# Side-chain swaps in a minibinder against a Paenibacillus DUF4358 domain-containing protein

Target sequence: MKTSEIVDKIKEEVELPMLLSVSGEQVKDSYYFDPSELIAEGSYNQAMMNTKATELVVVKLKSDKHYDAVKEGLTKRAEDIIKTFSQYLPDQHEDAKNYQIVRQGNYVMLSISHDQEAIKKVFDSFFK

Starting minibinder: GRKISEEARRFFIENLEDLEEMVRQAEHEPFKSLKEKLAYAKELKKEAEELYERFKKRGMPTERLERLIRRLERLIKEIKRRQ

This is the structural model for those sequences.
């Protein structure tokens, strides 16, 4: 299954702000790892508006040995977002602090949203 | 509170400028369909309305956002008329 299918289903089931797909060197800059080395396939979606903390990343690891490096990078991304919103938009800051990193086999998701439970439910539904 | 720092004011003004540019692009750039254009314009209006409330809460002038919202209302009406 493609990570974009998971992202598309989440976006269908959960109302989210507008997201933009990022690729290439922007991925390295945001997530602190080189996807060509660690990731078989990934979908990286960041909020279009700078007033939104919303983030949705789904990646497939090349191997389970890459999980720690990928989790660390995703965690650093979430920490950057928390810092960005620490002084201004307290509702967005609260959403950022409630980030989640969820793993199913070699699939890993980072999400920040107003309804993390709903997102996790959709993600998990691909892995019965 | 009600008093806004220079840095916070700059942050919100930059977001307004970005939103104004997105609206300009939506008015002038091709879309795959009128349905997609309409959906995008409605999302931009929702974002403009949220930013308006942020400005109002912080005591910032709202006139530019009021104009932007009216501009988006006209765009949405025009798209619906062509459908």
């Amino acid at each position: 299954m493609k990570t974009s299918e998971i992202v598309d289903k989440i976006k269908e089931e959960v109302e989210l702000p507008m997201l933009l797909s990022v690729s290439g060197e922007q991925v390295k800059d945001s997530y602190y790892f080189d996807p060509s080395e660690l990731i078989a396939e990934g979908s990286y979606n960041q909020a279009m508006m700078n007033t939104k903390a919303t983030e949705l990343v789904v990646v497939k690891l090349k191997s389970d040995k890459h999980y720690d490096a990928v989790k660390e990078g995703l965690t650093k991304r979430a920490e950057d977002i928390i810092k960005t919103f620490s002084q201004y938009l307290p509702d967005q800051h609260e959403d950022a602090k409630n980030y989640q990193i969820v793993r199913q086999g070699n699939y890993v998701m980072l999400s920040i949203s107003h309804d993390q439970e709903a997102i996790k439910k959709v993600f998990d539904s691909f892995f019965k | 509170g009600r008093k806004i720092s220079e840095e916070a004011r700059r942050f919100f003004i930059e977001n307004l400028e970005d939103l104004e540019e997105m609206v300009r692009q939506a008015e002038h750039e091709p879309f795959k369909s009128l349905k997609e254009k309409l959906a995008y314009a409605k999302e931009l209006k929702k974002e403009a309305e949220e930013l308006y409330e942020r400005f109002k809460k912080r005591g910032m002038p709202t006139e530019r956002l009021e104009r932007l919202i009216r501009r988006l209302e006209r765009l949405i009406k025009e798209i619906k008329r062509r459908q």

Every structure and outcome below reflects a computational prediction of the interface, and none was measured at the bench.

## Tyrosine for Glu7, alanine for Arg54

With tyrosine in place of the binder's Glu7 and alanine in place of Arg54, the modelled interaction got weaker. Glu7, on helix 1, had only grazed target Tyr88, while Arg54, on helix 2, had rested against target Leu89 and formed a salt bridge with Asp91. Alanine lacks that reach and charge, but the mutant could not be placed reliably, so the cause stayed uncertain. The starting design remained the template.

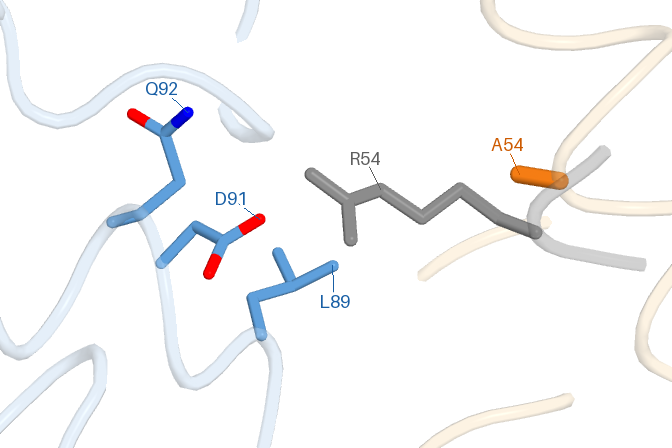
Alanine in place of Arg54 near target Leu89, Asp91 and Gln92, with the old side chain gray, the new one orange and target residues blue. In every panel, a dashed line is a polar contact in that particular model; the text goes by what most predictions agree on, which may be fewer bonds.

## Aspartate for Asn15, tyrosine for Met22

Aspartate in place of Asn15 and tyrosine in place of Met22, both on helix 1, made the modelled interaction much stronger. Asn15 had hydrogen-bonded to the backbone of target Asn50, whereas Asp15 bonded to the backbones and side chains of both Asn50 and Thr51. A carboxylate accepts hydrogen bonds through both oxygens, which probably suited this loop. Tyr22 kept methionine's contact with target Met48 and traded Met49 for Leu20. Either swap may have driven the gain, and both entered the template.

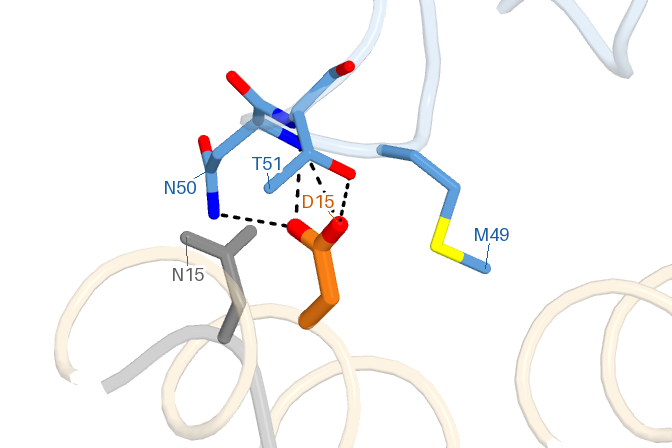
Aspartate in place of Asn15 beside target Met49, Asn50 and Thr51.

## Asparagine for Asp15, alanine for Leu19

Putting asparagine in place of Asp15 and alanine in place of Leu19 left the modelled interaction about the same. Asn15 lost the hydrogen bonds to target Thr51, while Ala19 still touched target Met49. The binder also shifted, bringing its Phe11 against target Asn50, Phe85 and Leu89, which may have compensated. Neither swap was kept.

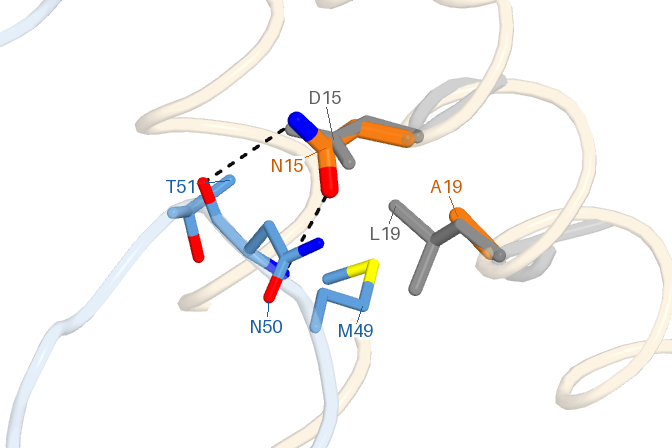
Asparagine in place of Asp15 and alanine in place of Leu19 near target Met49, Asn50 and Thr51, with the old binder overlaid on the new pose.

## Serine for Phe12, leucine for Glu47

The mutant with serine in place of Phe12 and leucine in place of Glu47 had a far weaker modelled interaction and was dropped. Phe12 had lain against target Thr51 and Leu89, and Glu47, on helix 2, had hydrogen-bonded to the backbone of target Met18. No dependable pose emerged, perhaps because both helices had lost a foothold.

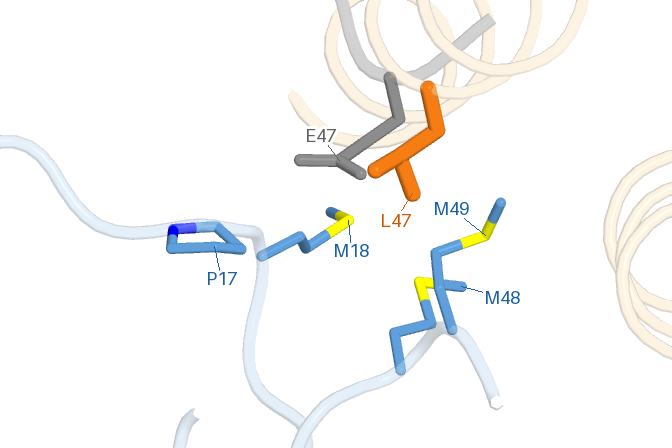
Leucine in place of Glu47 near target Pro17, Met18, Met48 and Met49.

## Isoleucine for Asp18

Isoleucine in place of Asp18, on helix 1, strengthened the modelled interaction and joined the template. Asp18 had hydrogen-bonded to target Asn50, while isoleucine merely brushed Met48 and Asn50. Binder Asp15 also lost its bond to the Asn50 side chain, so the contacts did not explain the gain. Removing a negative charge one turn from Asp15 may have helped.

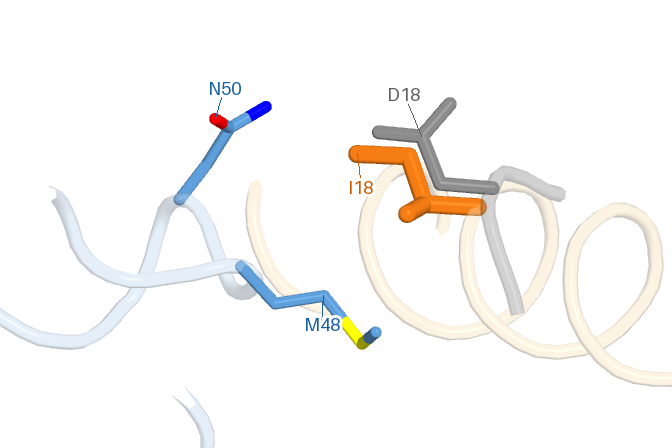
Isoleucine in place of Asp18 beside target Met48 and Asn50.

## Glycine for Glu47, tyrosine for Arg54

Glycine in place of Glu47, together with tyrosine in place of Arg54, weakened the modelled interaction sharply, so the template stood. Glycine gave up the hold on target Met18 and may also have loosened helix 2. Arg54, which in this template hydrogen-bonded to target Thr51, gave way to a ring that only leaned on that residue.

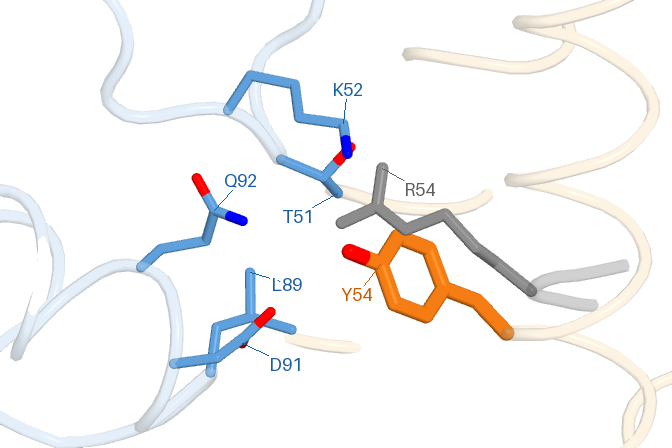
Tyrosine in place of Arg54 near target Thr51, Lys52, Leu89, Asp91 and Gln92.

## Leucine for Glu47

On its own, leucine in place of Glu47 made the modelled interaction much weaker and was discarded. The mutant had no trustworthy pose, even with Phe12 intact. Leucine is close to glutamate in size, but its side chain cannot hydrogen-bond to the backbone of target Met18, which suggested that this position needed more than bulk.

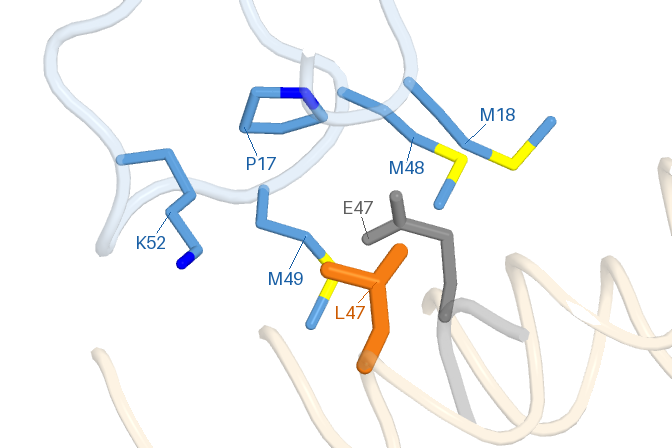
Leucine in place of Glu47 among target Pro17, Met18, Met48, Met49 and Lys52.

## Methionine for Glu14

Methionine in place of Glu14 made no appreciable difference to the modelled interaction and was not retained. Both side chains only skimmed target Asn50, as expected for a helix 1 position at the rim of the interface.

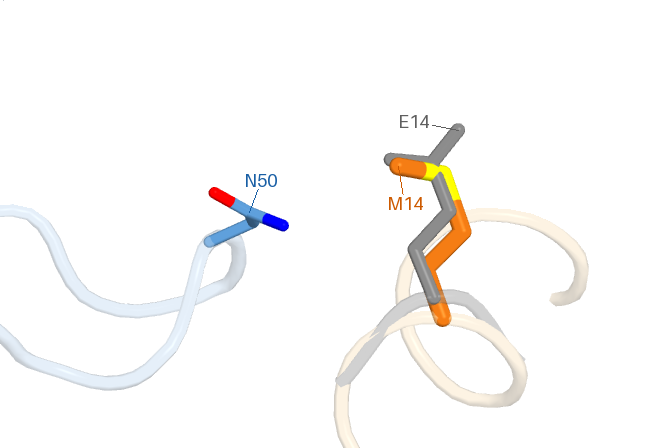
Methionine in place of Glu14 beside target Asn50.

## Tyrosine for Phe12, valine for Glu43

With tyrosine in place of Phe12 and valine in place of Glu43, the modelled interaction became far weaker, and the template was unchanged. Tyr12 still met target Thr51 and Leu89, and Val43 still met target Met18, while binder Arg54 switched from target Thr51 to Asp91. These contacts offered no clear cause. Burying a hydroxyl or putting a beta-branched residue in helix 2 could each have been costly.

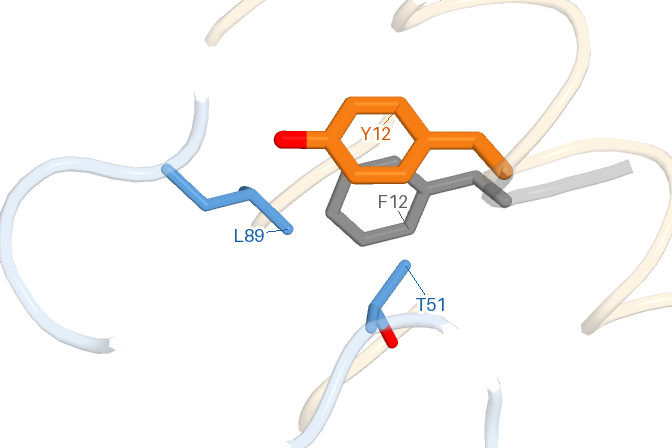
Tyrosine in place of Phe12 against target Thr51 and Leu89.

## Phenylalanine for Ile4, valine for Tyr22

Phenylalanine in place of Ile4 and valine in place of Tyr22 left the modelled interaction roughly level, and neither was adopted. Phe4, in a binder loop, made only glancing contact with target Gln87 and Tyr88, where isoleucine had made none that lasted. Val22 lost target Leu20 but held Met48, hinting that a ring was not essential there.

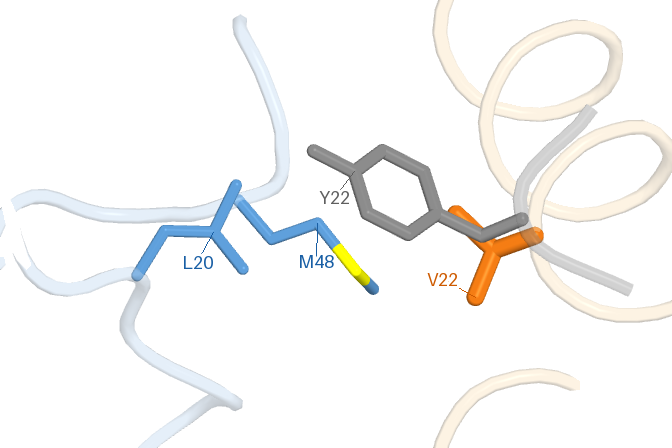
Valine in place of Tyr22 near target Leu20 and Met48.

## Tyrosine for Arg54

Tested alone, tyrosine in place of Arg54 gave a weaker modelled interaction and was set aside. It removed a positive charge close to target Lys52 and hydrogen-bonded to that lysine, but forfeited the bonds to target Thr51. Arginine's long, flexible hydrogen-bond donor was apparently worth more than the relief from repulsion.

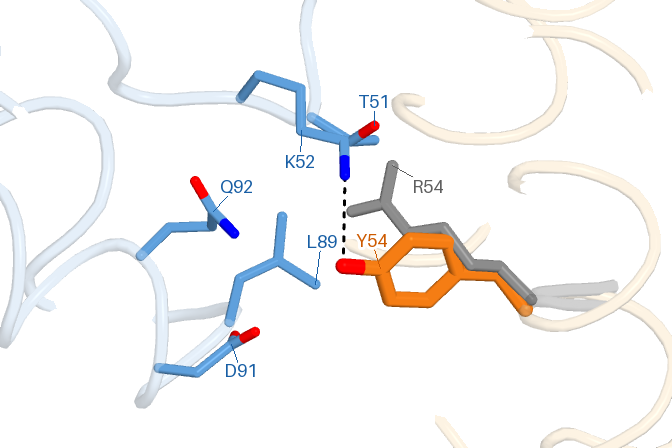
Tyrosine in place of Arg54 with target Thr51, Lys52, Leu89, Asp91 and Gln92.

## Glutamine for Glu47

Glutamine in place of Glu47 greatly weakened the modelled interaction, so glutamate stayed. Gln47 still lay against target Met18 but no longer bonded to its backbone, and binder Arg54 moved from target Thr51 to Asp91. Since glutamine has nearly the same shape as glutamate, the result pointed to a need for the carboxylate itself.

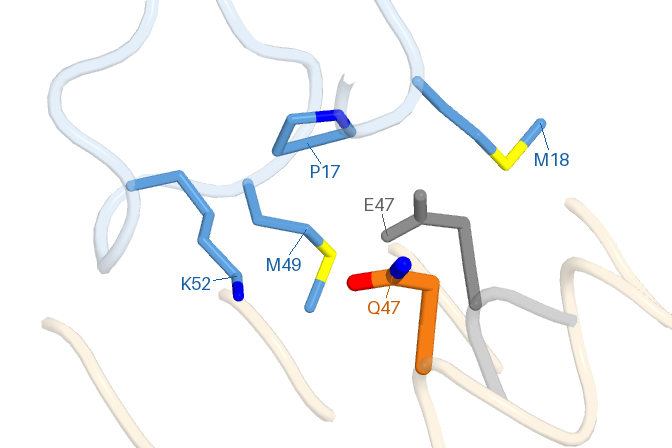
Glutamine in place of Glu47 near target Pro17, Met18, Met49 and Lys52.

## Leucine for Ala8, isoleucine for Phe11

Leucine in place of Ala8 and isoleucine in place of Phe11 produced a stronger modelled interaction, and this mutant became the template. Ala8 had hardly reached target Tyr88, whereas leucine nestled against both Tyr88 and Leu89. Ile11 kept the Tyr88 contact and added target Asn50. Together they probably fitted helix 1 more closely to this nonpolar patch. On helix 2, Glu47 gained a salt bridge to target Lys52, and Arg54 exchanged its Thr51 bonds for a bridge to target Asp91.

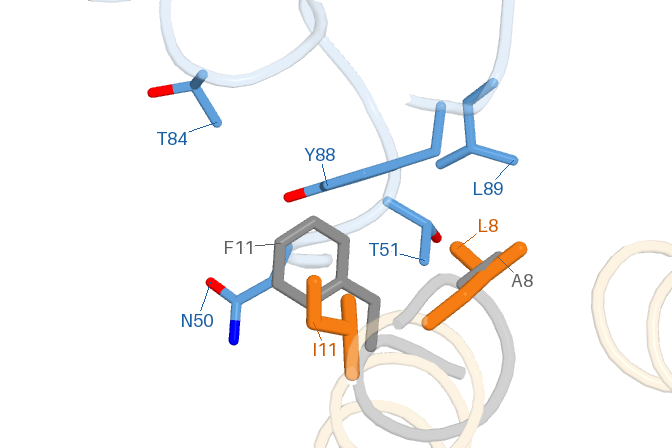
Isoleucine in place of Phe11 and leucine in place of Ala8 near target Asn50, Thr51, Thr84, Tyr88 and Leu89.

## Serine for Lys46, glutamine for Glu50

With serine in place of Lys46 and glutamine in place of Glu50, the modelled interaction held about steady. Ser46 lost the salt bridge to target Glu15, and Gln50 replaced the bridge to target Lys52 with a hydrogen bond. Those charge pairs seemed to add little, as is common when water competes for them. The template stayed as it was.

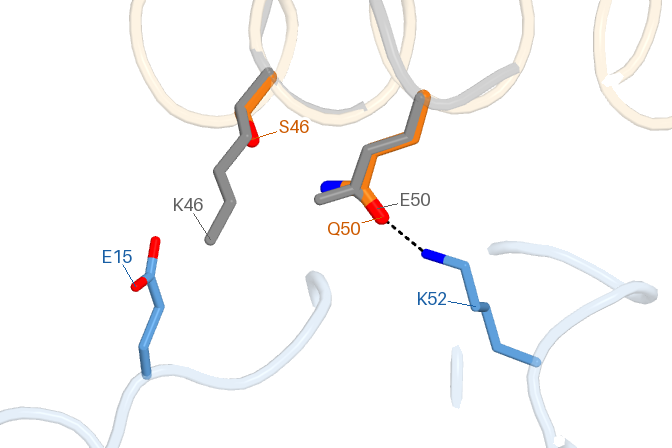
Glutamine in place of Glu50 and serine in place of Lys46 with target Glu15 and Lys52.

## Asparagine for Asp15, phenylalanine for Tyr22

Asparagine in place of Asp15, combined with phenylalanine in place of Tyr22, made the modelled interaction far weaker, and both were rejected. Asn15 lost the backbone bonds to target Asn50 and Thr51, Phe22 lost target Leu20, and binder Glu47 let go of the target's Met18 backbone. The missing backbone bonds were a plausible cause, although asparagine had been tolerated earlier alongside Ala19 in a shifted pose.

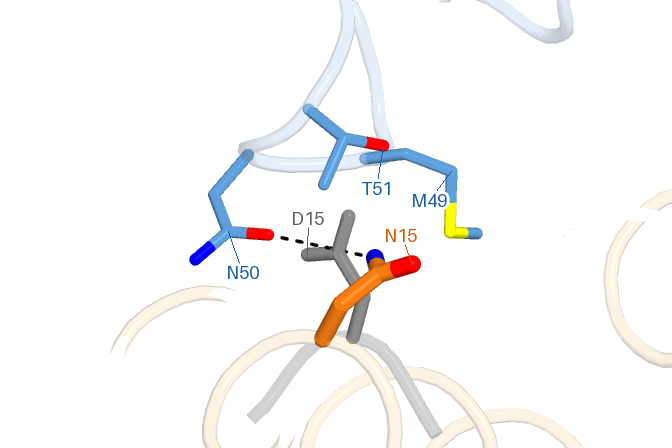
Asparagine in place of Asp15 beside target Met49, Asn50 and Thr51.

## Arginine for Glu43, tyrosine for Leu44

Arginine in place of Glu43 and tyrosine in place of Leu44 weakened the modelled interaction and went no further. Arg43 added a salt bridge to target Glu15 and a hydrogen bond to the backbone of Leu16. Tyr44 kept target Met18 but lost Met48. The new polar contacts may not have made up for leucine's fit against both methionines.

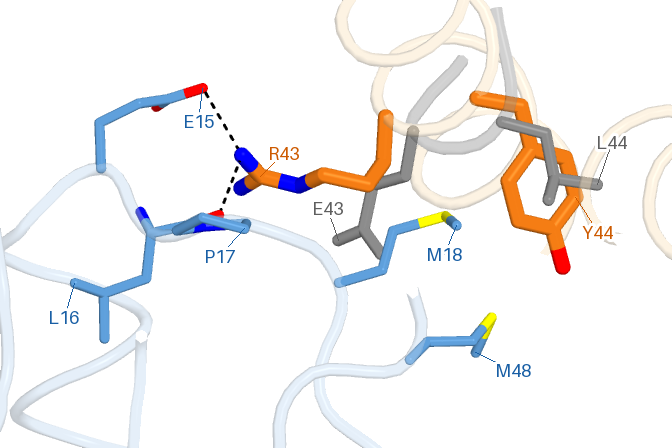
Arginine in place of Glu43 and tyrosine in place of Leu44 near target Glu15, Leu16, Pro17, Met18 and Met48.

## Proline for Lys32, lysine for Ala39, glycine for Arg58

A mutant with proline in place of Lys32, lysine in place of Ala39 and glycine in place of Arg58 showed a stronger modelled interaction and became the template. Contacts did not account for this: Arg58 had only grazed target Leu89, and none of the new residues touched the target consistently. An effect on the binder's own fold, such as proline stiffening the loop between the helices, was possible.

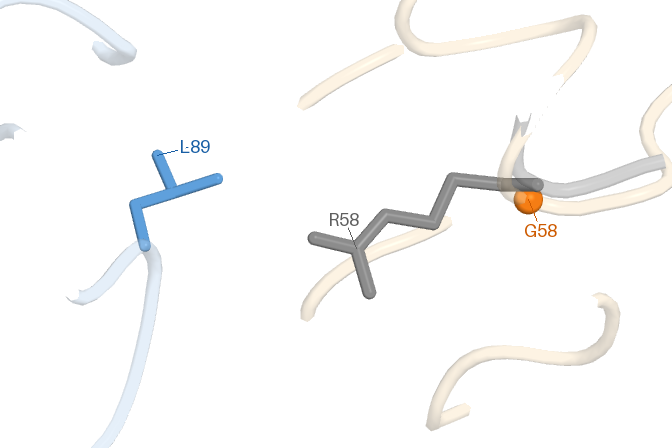
Glycine in place of Arg58 near target Leu89.

## Tyrosine for Glu43

Tyrosine in place of Glu43 left the modelled interaction much weaker and was not kept. The ring still touched target Met18, but binder Leu44 lost target Met48, and Glu47 lost its packing against target Pro17 and Met18. The extra bulk may have pushed these neighbours out of position.

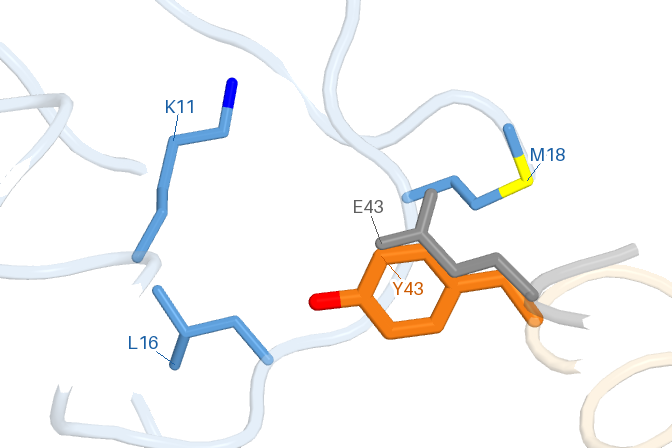
Tyrosine in place of Glu43 near target Lys11, Leu16 and Met18.

## The resulting design and what the predictions favored

Best design overall: GRKISEELRRIFIEDLEILEEYVRQAEHEPFPSLKEKLKYAKELKKEAEELYERFKKGGMPTERLERLIRRLERLIKEIKRRQ

It carried Leu8, Ile11, Asp15, Ile18, Tyr22, Pro32, Lys39 and Gly58. Its interface was confidently predicted, and its modelled interaction was far stronger than the starting design's.

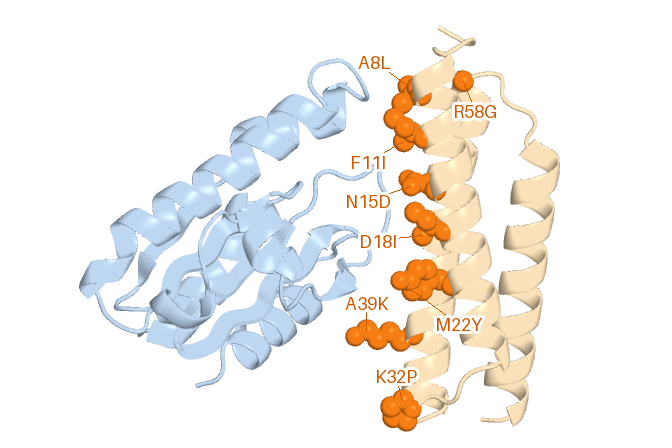
The whole final complex, with the target pale blue, the binder pale orange and side chains that differ from the start as orange spheres.

The predictions favored binder carboxylates that hydrogen-bonded to the backbone of target loops. Glu47 at target Met18 had the clearest support, while the evidence for Asp15 at target Asn50 and Thr51 came only from paired swaps. Around them, the favored design used nonpolar packing: Leu8, Ile11 and Phe12 across target Tyr88, Leu89, Asn50 and Thr51, and Leu19, Tyr22, Tyr40 and Leu44 across target Met18, Met48 and Met49. At binder position 54, arginine, able to reach target Thr51 or Asp91, was preferred to tyrosine.

The predictions argued against neutral replacements for Glu47, even glutamine, and against tyrosine at position 43. Valine and arginine at 43 also fared poorly, though only in combination with other swaps. Binder positions 14, 46 and 50 appeared more forgiving.